Mutating an antibody against a Hyphomonadaceae carrier domain

The target is a carrier domain-containing protein from Hyphomonadaceae: MSAREDRLSDIRMIVAHAIGLTPADMADEVDLLTTFTADWREIGTAITRIEEKYRVSIPMDEVGKNPTILSIYRATTHHANWPE

The starting antibody Fv, numbered sequentially along each chain: VH: DVQLQESGPSLVKPSQTLSLTCSVTGDSVTKAGWSWIRKFPGNRLEYMGYVLSPELIYYNPSLKSRISITRDTSKNQYYLDLNSVTTEDTATYYCANFKRDYWGQGTLVTVSA VL: DIVLTQSPATLSVTPGNSVSLSCRASQSVDEFLHWYQQKSHESPRLLIKYATERHSGIPSRFSGSGSGTDFTLSINSVETEDFGMYFCQQRGDSPLTFGGGTKLEIK

Computed backbone of the complex, before any changes:
């Protein structure tokens, strides 16, 4: 399995921790705000931790109005210049 | 604040269905995830399952053929149904919030002929 | 299933002394390990979340350390209110599992 899966797994762990959950609780395509009861402060914490880990800057508007683990992963991929 | 209270029978006969209710106050049952956990004699804890949304329900594989967790939004309650119980299902049953540290007081259910 | 092995099963301590409780996972759970306290006739209470983070309102004499497979709960200067059961719980992989518990009792 791939570097993409490892990176997605790392993003899932960071997001889960920031919103008060764990990776076993998560589904990557599900709205974090509604189904997982995250708020924008928690999402911001996740983004800050991702920015620190990968040394990138991720504008909050790029995670979308309905943030998911996948939308955060895509925004991270874009700003880190990771292969899709 | 958020409070949870379990209710249901304290005695169930083998082969019957154990049905418990968790009544939630201080939060909406639709806004969060809700769990069932049980504690056996001898202090062994088992995470039975949880519901996050109508489409996201998790059951412990050891119970998957017997367990059902459902919600009633109009009553602000969620439920445990455990089918075909045996004496091995004797335990204290807790309802709990999936994300936050809110637990009911627990209810002892004895399965005995 | 990920098995959490807690040791010792029982720990006798004189109040004022410090103790460490062990939890070992059969495979890595990263930081997704929580510690709960349960006193007689009470529901569990979260002490430490994510291996090292004290839950709101938990006294500073409680601390957690470790990651991956080896985790420790430390209680500095045990108080009489600390006696009871301590459980670790992993949430790194399904099914979510608990350790067998450590009973902390007065010496």

All structures and binding outcomes here are computed, not measured.

The first variant is light-chain Tyr50→Gln. The tyrosine rests against the target's His17 and Leu21 and hydrogen-bonds to the backbone of Gly20 and Leu21. Against the starting design, the predicted advantage goes to the original by a wide margin. The variant cannot be placed reliably on the target, which suggests the ring is an anchor that glutamine cannot replace.

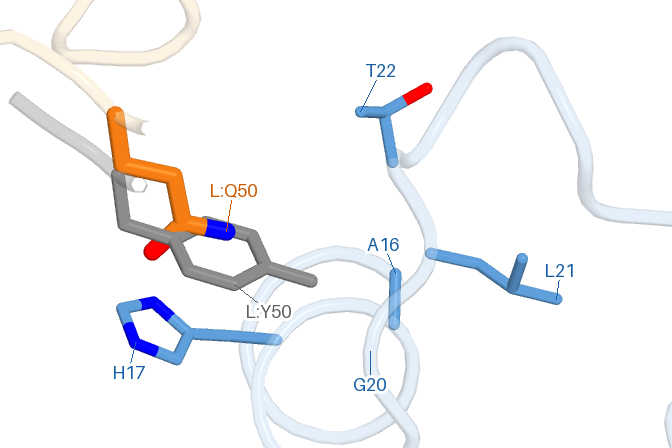
Light-chain Tyr50→Gln near target His17, Gly20 and Leu21, with the old side chain gray, the new one orange and the target's residues blue. Here and below, any dashes link polar atoms that lie close in one sampled model; the text goes by what most predictions agree on, which may be fewer bonds.

Next is light-chain Asp30→Tyr, where the aspartate lies against the target's Met13. Per the model, this probably boosts affinity. Tyrosine touches the same methionine, and an aromatic ring is likely a better neighbor for that greasy, sulfur-bearing side chain than a carboxylate. The mutation is kept.

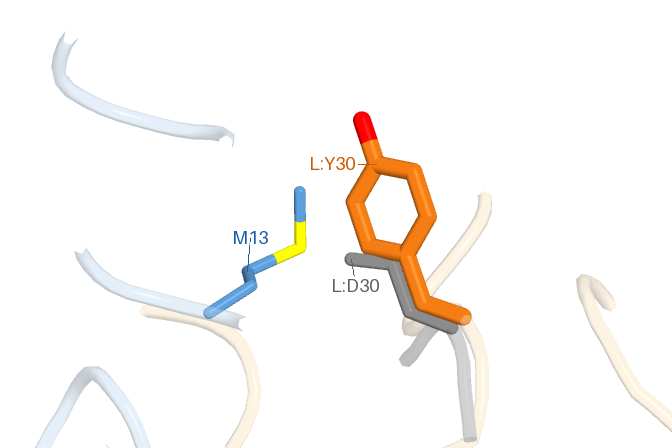
Light-chain Asp30→Tyr beside target Met13.

Heavy-chain Leu56→Asp/light-chain Phe32→Tyr changes a leucine touching the target's Ala27 and a phenylalanine touching its Met13, Thr22 and Pro23. With both applied, predicted binding is sharply reduced. No dependable model of the complex emerges. Both mutations bring polar groups to largely nonpolar contacts, so either could be responsible.

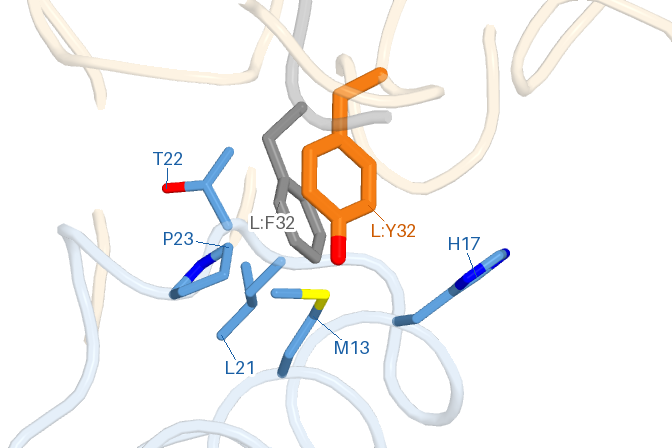
Light-chain Phe32→Tyr near target Met13, Thr22 and Pro23.

In heavy-chain Leu52→His/Lys99→Arg, the leucine only grazes the target's Asp25, Thr35 and Phe36. The lysine touches target Leu21 and hydrogen-bonds to Thr37 and the backbone of Ile19, Phe36 and Thr37. The pair is predicted to help binding, and it stays. His52 settles against Asp25 and Phe36, while Arg99 keeps the lysine's contacts and adds a salt bridge to target Glu42. Arginine's broad charged tip plausibly serves more partners at once, though histidine may share the credit.

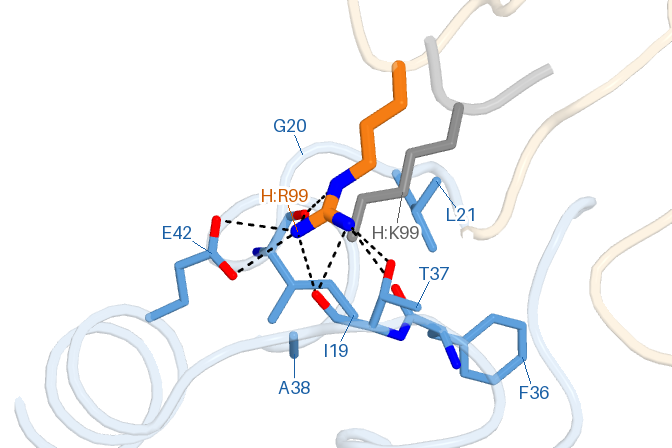
Heavy-chain Lys99→Arg among target Ile19, Phe36, Thr37 and Glu42.

Heavy-chain Tyr50→Arg/light-chain Gly92→Leu replaces a tyrosine hydrogen-bonded to the backbone of target Ala24 and a glycine that brushes Pro23 and Ala24. I'd call this a predicted winner, and both mutations carry forward. Arg50 keeps the hydrogen bond and forms a salt bridge with target Asp25, as light-chain Arg91 loses its own. Leu92 covers Pro23 and makes a backbone hydrogen bond with Ala24. The gain may come from a closer fit along this stretch.

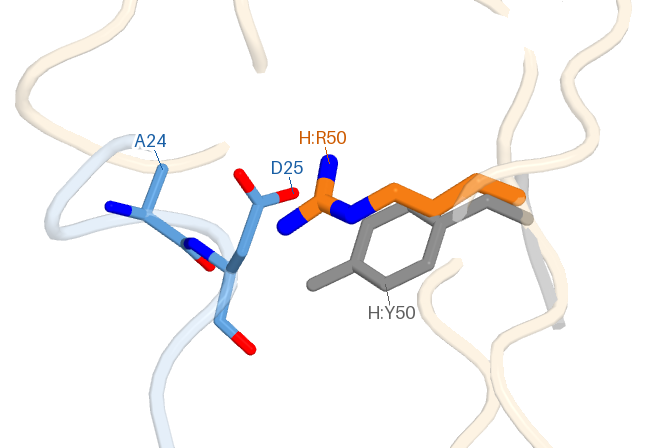
Heavy-chain Tyr50→Arg beside target Ala24 and Asp25.

Heavy-chain Tyr58→Glu/light-chain Phe32→Trp pairs a tyrosine that has no steady contact with the ring now lying on target Met13, His17, Thr22 and Pro23. The computed advantage goes heavily to the best design so far. Glu58 merely skims target Ala24. Trp32 extends to Ala16, but light-chain Glu31 loses its hydrogen bond to His17. The larger ring may crowd its neighbors, or the new negative charge may sit poorly near the target's Asp25.

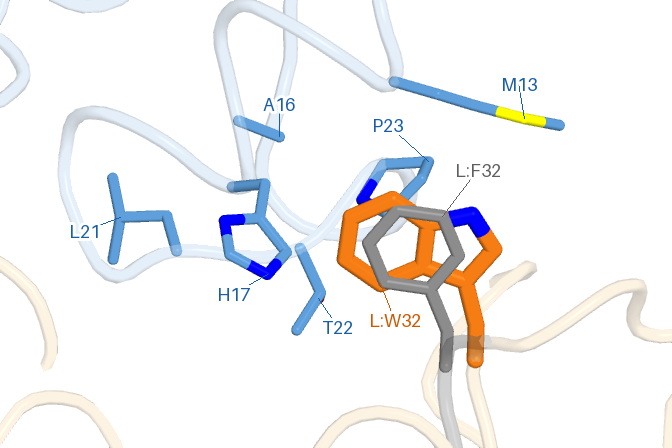
Light-chain Phe32→Trp among target Met13, Ala16, His17, Thr22 and Pro23.

Light-chain Tyr30→Leu returns to the ring on the target's Met13. Per the model, it probably lowers affinity a great deal. Leucine still touches Met13, so the contacts alone don't explain the drop. Being hydrophobic is apparently not enough here, and the methionine may prefer a flat aromatic face.

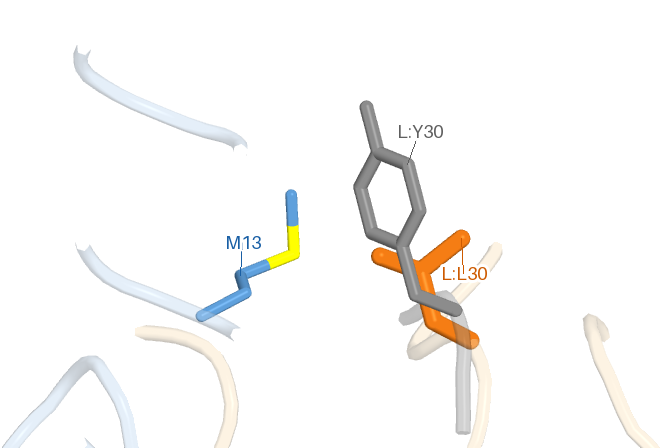
Light-chain Tyr30→Leu beside target Met13.

Light-chain Phe32→Tyr/Tyr50→Trp enlarges two rings that both touch the target's His17, with Tyr50 also hydrogen-bonded to the Leu21 backbone. With these applied, modelled binding is greatly reduced. Trp50 hydrogen-bonds to His17 and reaches Thr22 but gives up the Leu21 bond, while Tyr32 slips off His17 and Thr22. Light-chain Glu31 and Leu92 lose hydrogen bonds too. This patch seems to have little room to spare.

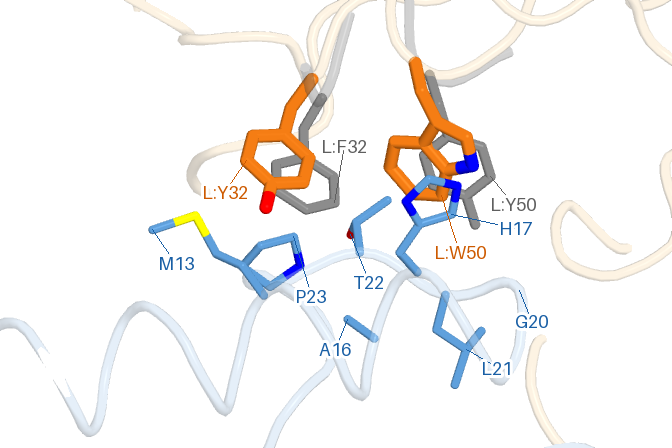
Light-chain Phe32→Tyr/Tyr50→Trp around target Met13, His17, Leu21 and Thr22.

Heavy-chain Tyr58→Phe/light-chain Phe32→Tyr removes a hydroxyl from a ring with no steady contact and adds one to the ring on target Met13, His17, Thr22 and Pro23. For this binder, the pair is expected to hinder binding severely. Phe58 stays clear of the target, while Tyr32 hydrogen-bonds to the Met13 backbone and loses His17. Every variant with a changed Phe32 has fared badly, which casts suspicion on that position, although it is never mutated alone.

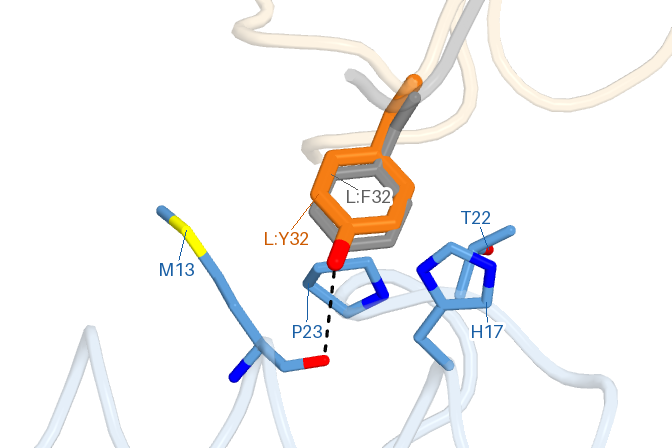
Light-chain Phe32→Tyr near target Met13, His17, Thr22 and Pro23.

Heavy-chain Gly33→Leu/light-chain Ser94→Ile alters a glycine with no lasting contact and a serine that just reaches target Ala24. I'd call it a winner for predicted binding, and it becomes the best design so far. Leu33 lies against target Asp25 and Phe36, and Ile94 against Ala24. Heavy-chain His52 trades its Phe36 contact for a hydrogen bond to the Thr35 backbone, and heavy-chain Glu55 reaches Val30. The larger nonpolar side chains probably fill gaps, though their contributions can't be separated.

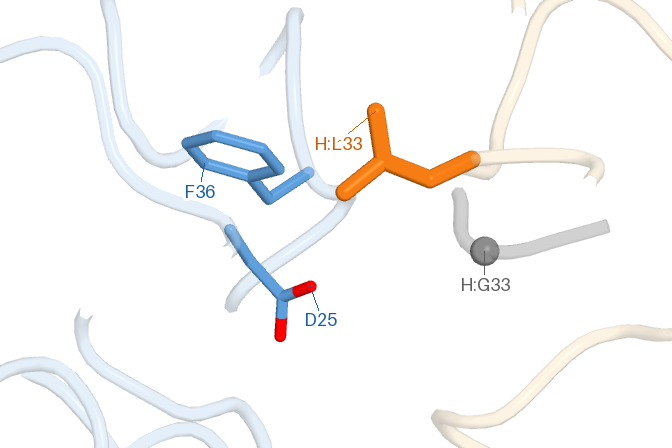
Heavy-chain Gly33→Leu beside target Asp25 and Phe36.

Light-chain Tyr30→Gln/Leu92→Tyr changes the residues covering the target's Met13 and Pro23. Against the best design so far, the variant is at a predicted disadvantage. Gln30 still touches Met13, and Tyr92 keeps the backbone bond to Ala24 but leaves Pro23. Poorer cover of either nonpolar side chain could account for the result.

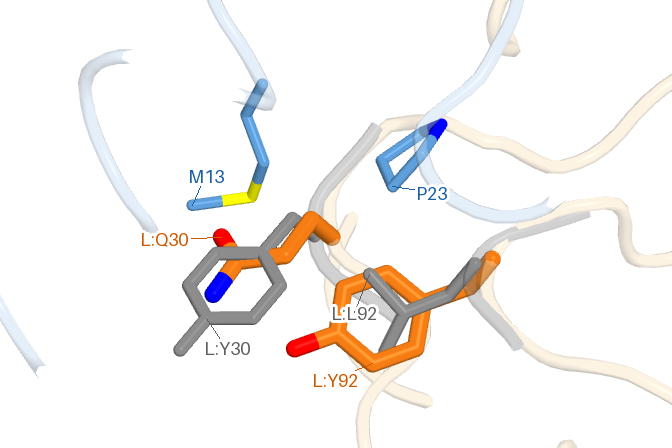
Light-chain Tyr30→Gln/Leu92→Tyr near target Met13 and Pro23.

In light-chain Arg91→Asn/Leu92→Ile, the original residues touch target Thr22 and Pro23 respectively, and both make backbone hydrogen bonds with Ala24. Per the model, affinity probably falls steeply. Asn91 holds on to Thr22, and Ile92 touches Pro23 and Met13, but neither retains its bond to Ala24. Side chains can steer a backbone, and these may push the loop out of line with the target.

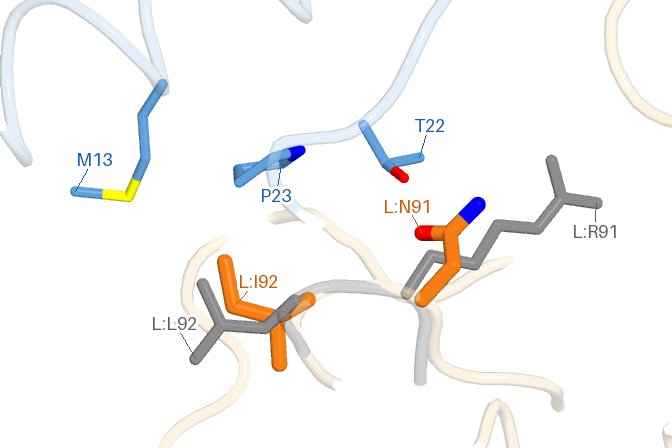
Light-chain Arg91→Asn/Leu92→Ile near target Met13, Thr22 and Pro23.

Heavy-chain Leu56→Asp now comes alone, at a leucine resting on the target's Ala27 and Phe36. With it applied, binding is presumably reduced. Aspartate makes no steady contact, and heavy-chain Arg50, His52 and Glu55 lose contacts as well. A short, charged side chain likely cannot hold this loop against a nonpolar surface.

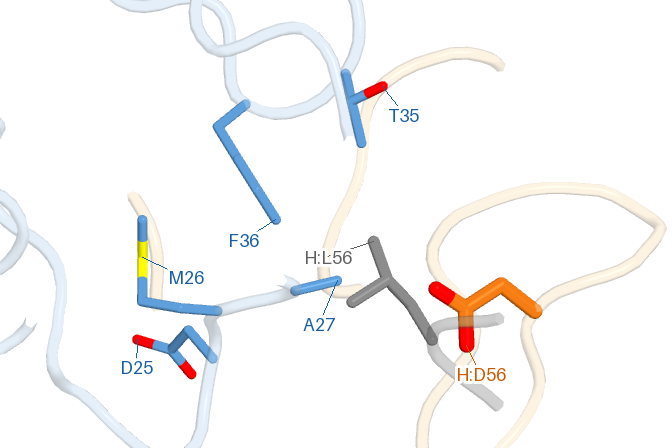
Heavy-chain Leu56→Asp near target Ala27 and Phe36.

Heavy-chain Arg99→Asn/light-chain His34→Lys replaces the arginine linked to target Ile19, Leu21, Phe36, Thr37 and Glu42, and a histidine that skims Thr22. The pair is predicted to hinder binding. Asn99 keeps only the Leu21 contact, and Lys34 finds no steady partner. Asparagine probably lacks the reach and charge to sustain the polar network, though the lysine may also carry a cost.

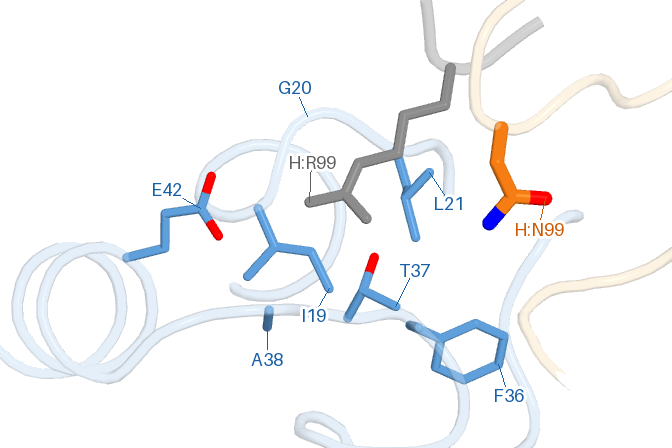
Heavy-chain Arg99→Asn among target Ile19, Leu21, Phe36, Thr37 and Glu42.

Heavy-chain Lys31→Tyr/light-chain Tyr30→Met changes residues lying on the target's Thr37 and Met13 respectively. I'd call it a loser for modelled binding. Both new side chains keep those partners, but light-chain Arg91 and Ile94 let go of target Ala24. The cause is unclear, although the result fits a preference for a ring beside Met13.

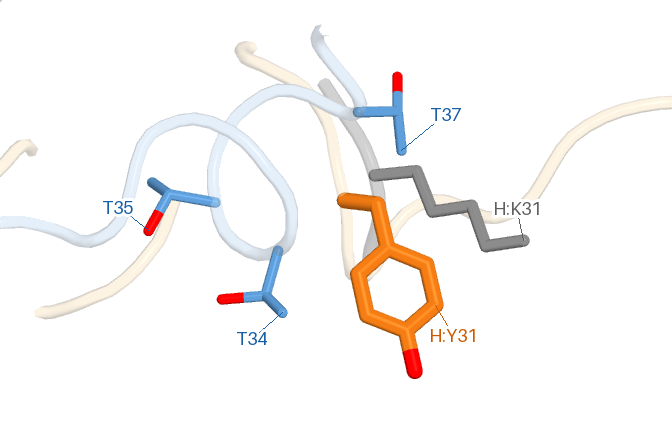
Heavy-chain Lys31→Tyr near target Thr35 and Thr37.

Light-chain Tyr50→Gln/Glu53→Asp alters the tyrosine on target His17, Gly20 and Leu21, along with a glutamate hydrogen-bonded to His17. The predicted advantage lies overwhelmingly with the best design so far. Gln50 only brushes His17 and Leu21, without the backbone bonds, and the shorter Asp53 falls out of contact. The first variant suggests that losing the tyrosine could be enough by itself.

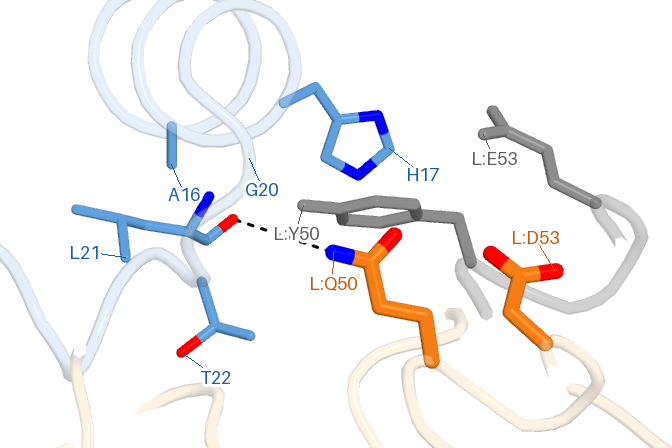
Light-chain Tyr50→Gln/Glu53→Asp near target His17, Gly20 and Leu21.

Heavy-chain Arg50→Asp/Leu56→Arg replaces the arginine bonded to the backbone of target Ala24 and the leucine on Ala27 and Phe36. Per the model, this probably lowers affinity sharply. Asp50 has no stable contact, and Arg56 only grazes target Ala27 and Val30. Aspartate cannot donate the lost hydrogen bond and may repel target Asp25, while arginine is likely a poor match for the nonpolar patch.

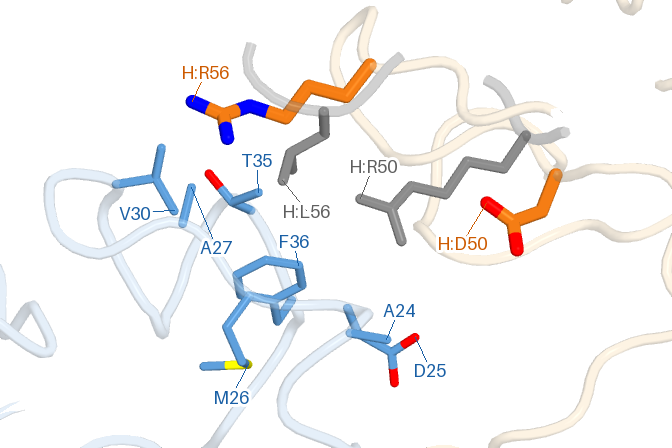
Heavy-chain Arg50→Asp/Leu56→Arg near target Ala24, Asp25, Ala27 and Phe36.

The best design overall carries heavy-chain Gly33→Leu/Tyr50→Arg/Leu52→His/Lys99→Arg and light-chain Asp30→Tyr/Gly92→Leu/Ser94→Ile. It is predicted to bind far better than the start, with a confidently modelled interface.

Its sequence is: VH: DVQLQESGPSLVKPSQTLSLTCSVTGDSVTKALWSWIRKFPGNRLEYMGRVHSPELIYYNPSLKSRISITRDTSKNQYYLDLNSVTTEDTATYYCANFRRDYWGQGTLVTVSA VL: DIVLTQSPATLSVTPGNSVSLSCRASQSVYEFLHWYQQKSHESPRLLIKYATERHSGIPSRFSGSGSGTDFTLSINSVETEDFGMYFCQQRLDIPLTFGGGTKLEIK

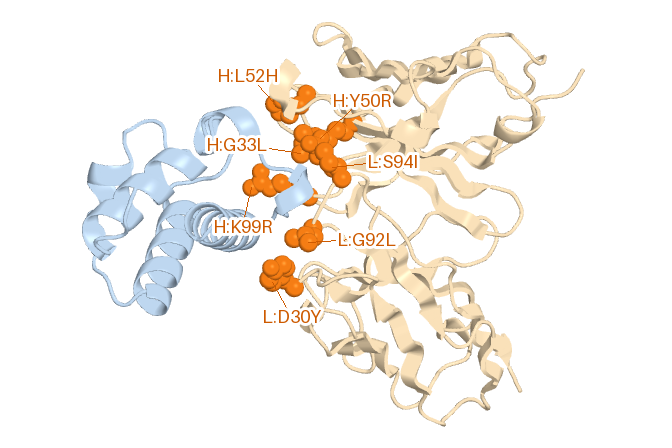
The final complex, with the target pale blue, the binder pale orange and side chains that differ from the start as orange spheres.

Around the target's Met13, His17 and Leu21, the predictions favor aromatic rings of particular sizes: light-chain Tyr30, Phe32 and Tyr50. The tyrosines have the most direct support, since each was mutated alone. Light-chain Glu31 and Glu53 supply hydrogen bonds to His17.

Along target Thr22 to Ala24, the predictions favor backbone hydrogen bonds from light-chain Arg91 and Leu92, with nonpolar cover from Leu92 and Ile94. Around target Phe36 they favor heavy-chain Leu33 and Leu56, with His52 bonding to the Thr35 backbone. Long, positive side chains suit the polar sites: heavy-chain Arg50 at the Ala24 backbone beside Asp25, and heavy-chain Arg99 spanning Ile19, Phe36, Thr37 and Glu42. Much of this rests on paired mutations.

The predictions argue against losing the rings at light-chain 30 and 50, enlarging light-chain Phe32, placing a charge at heavy-chain 56, shortening the interface arginines or disturbing the backbone pairing with target Ala24.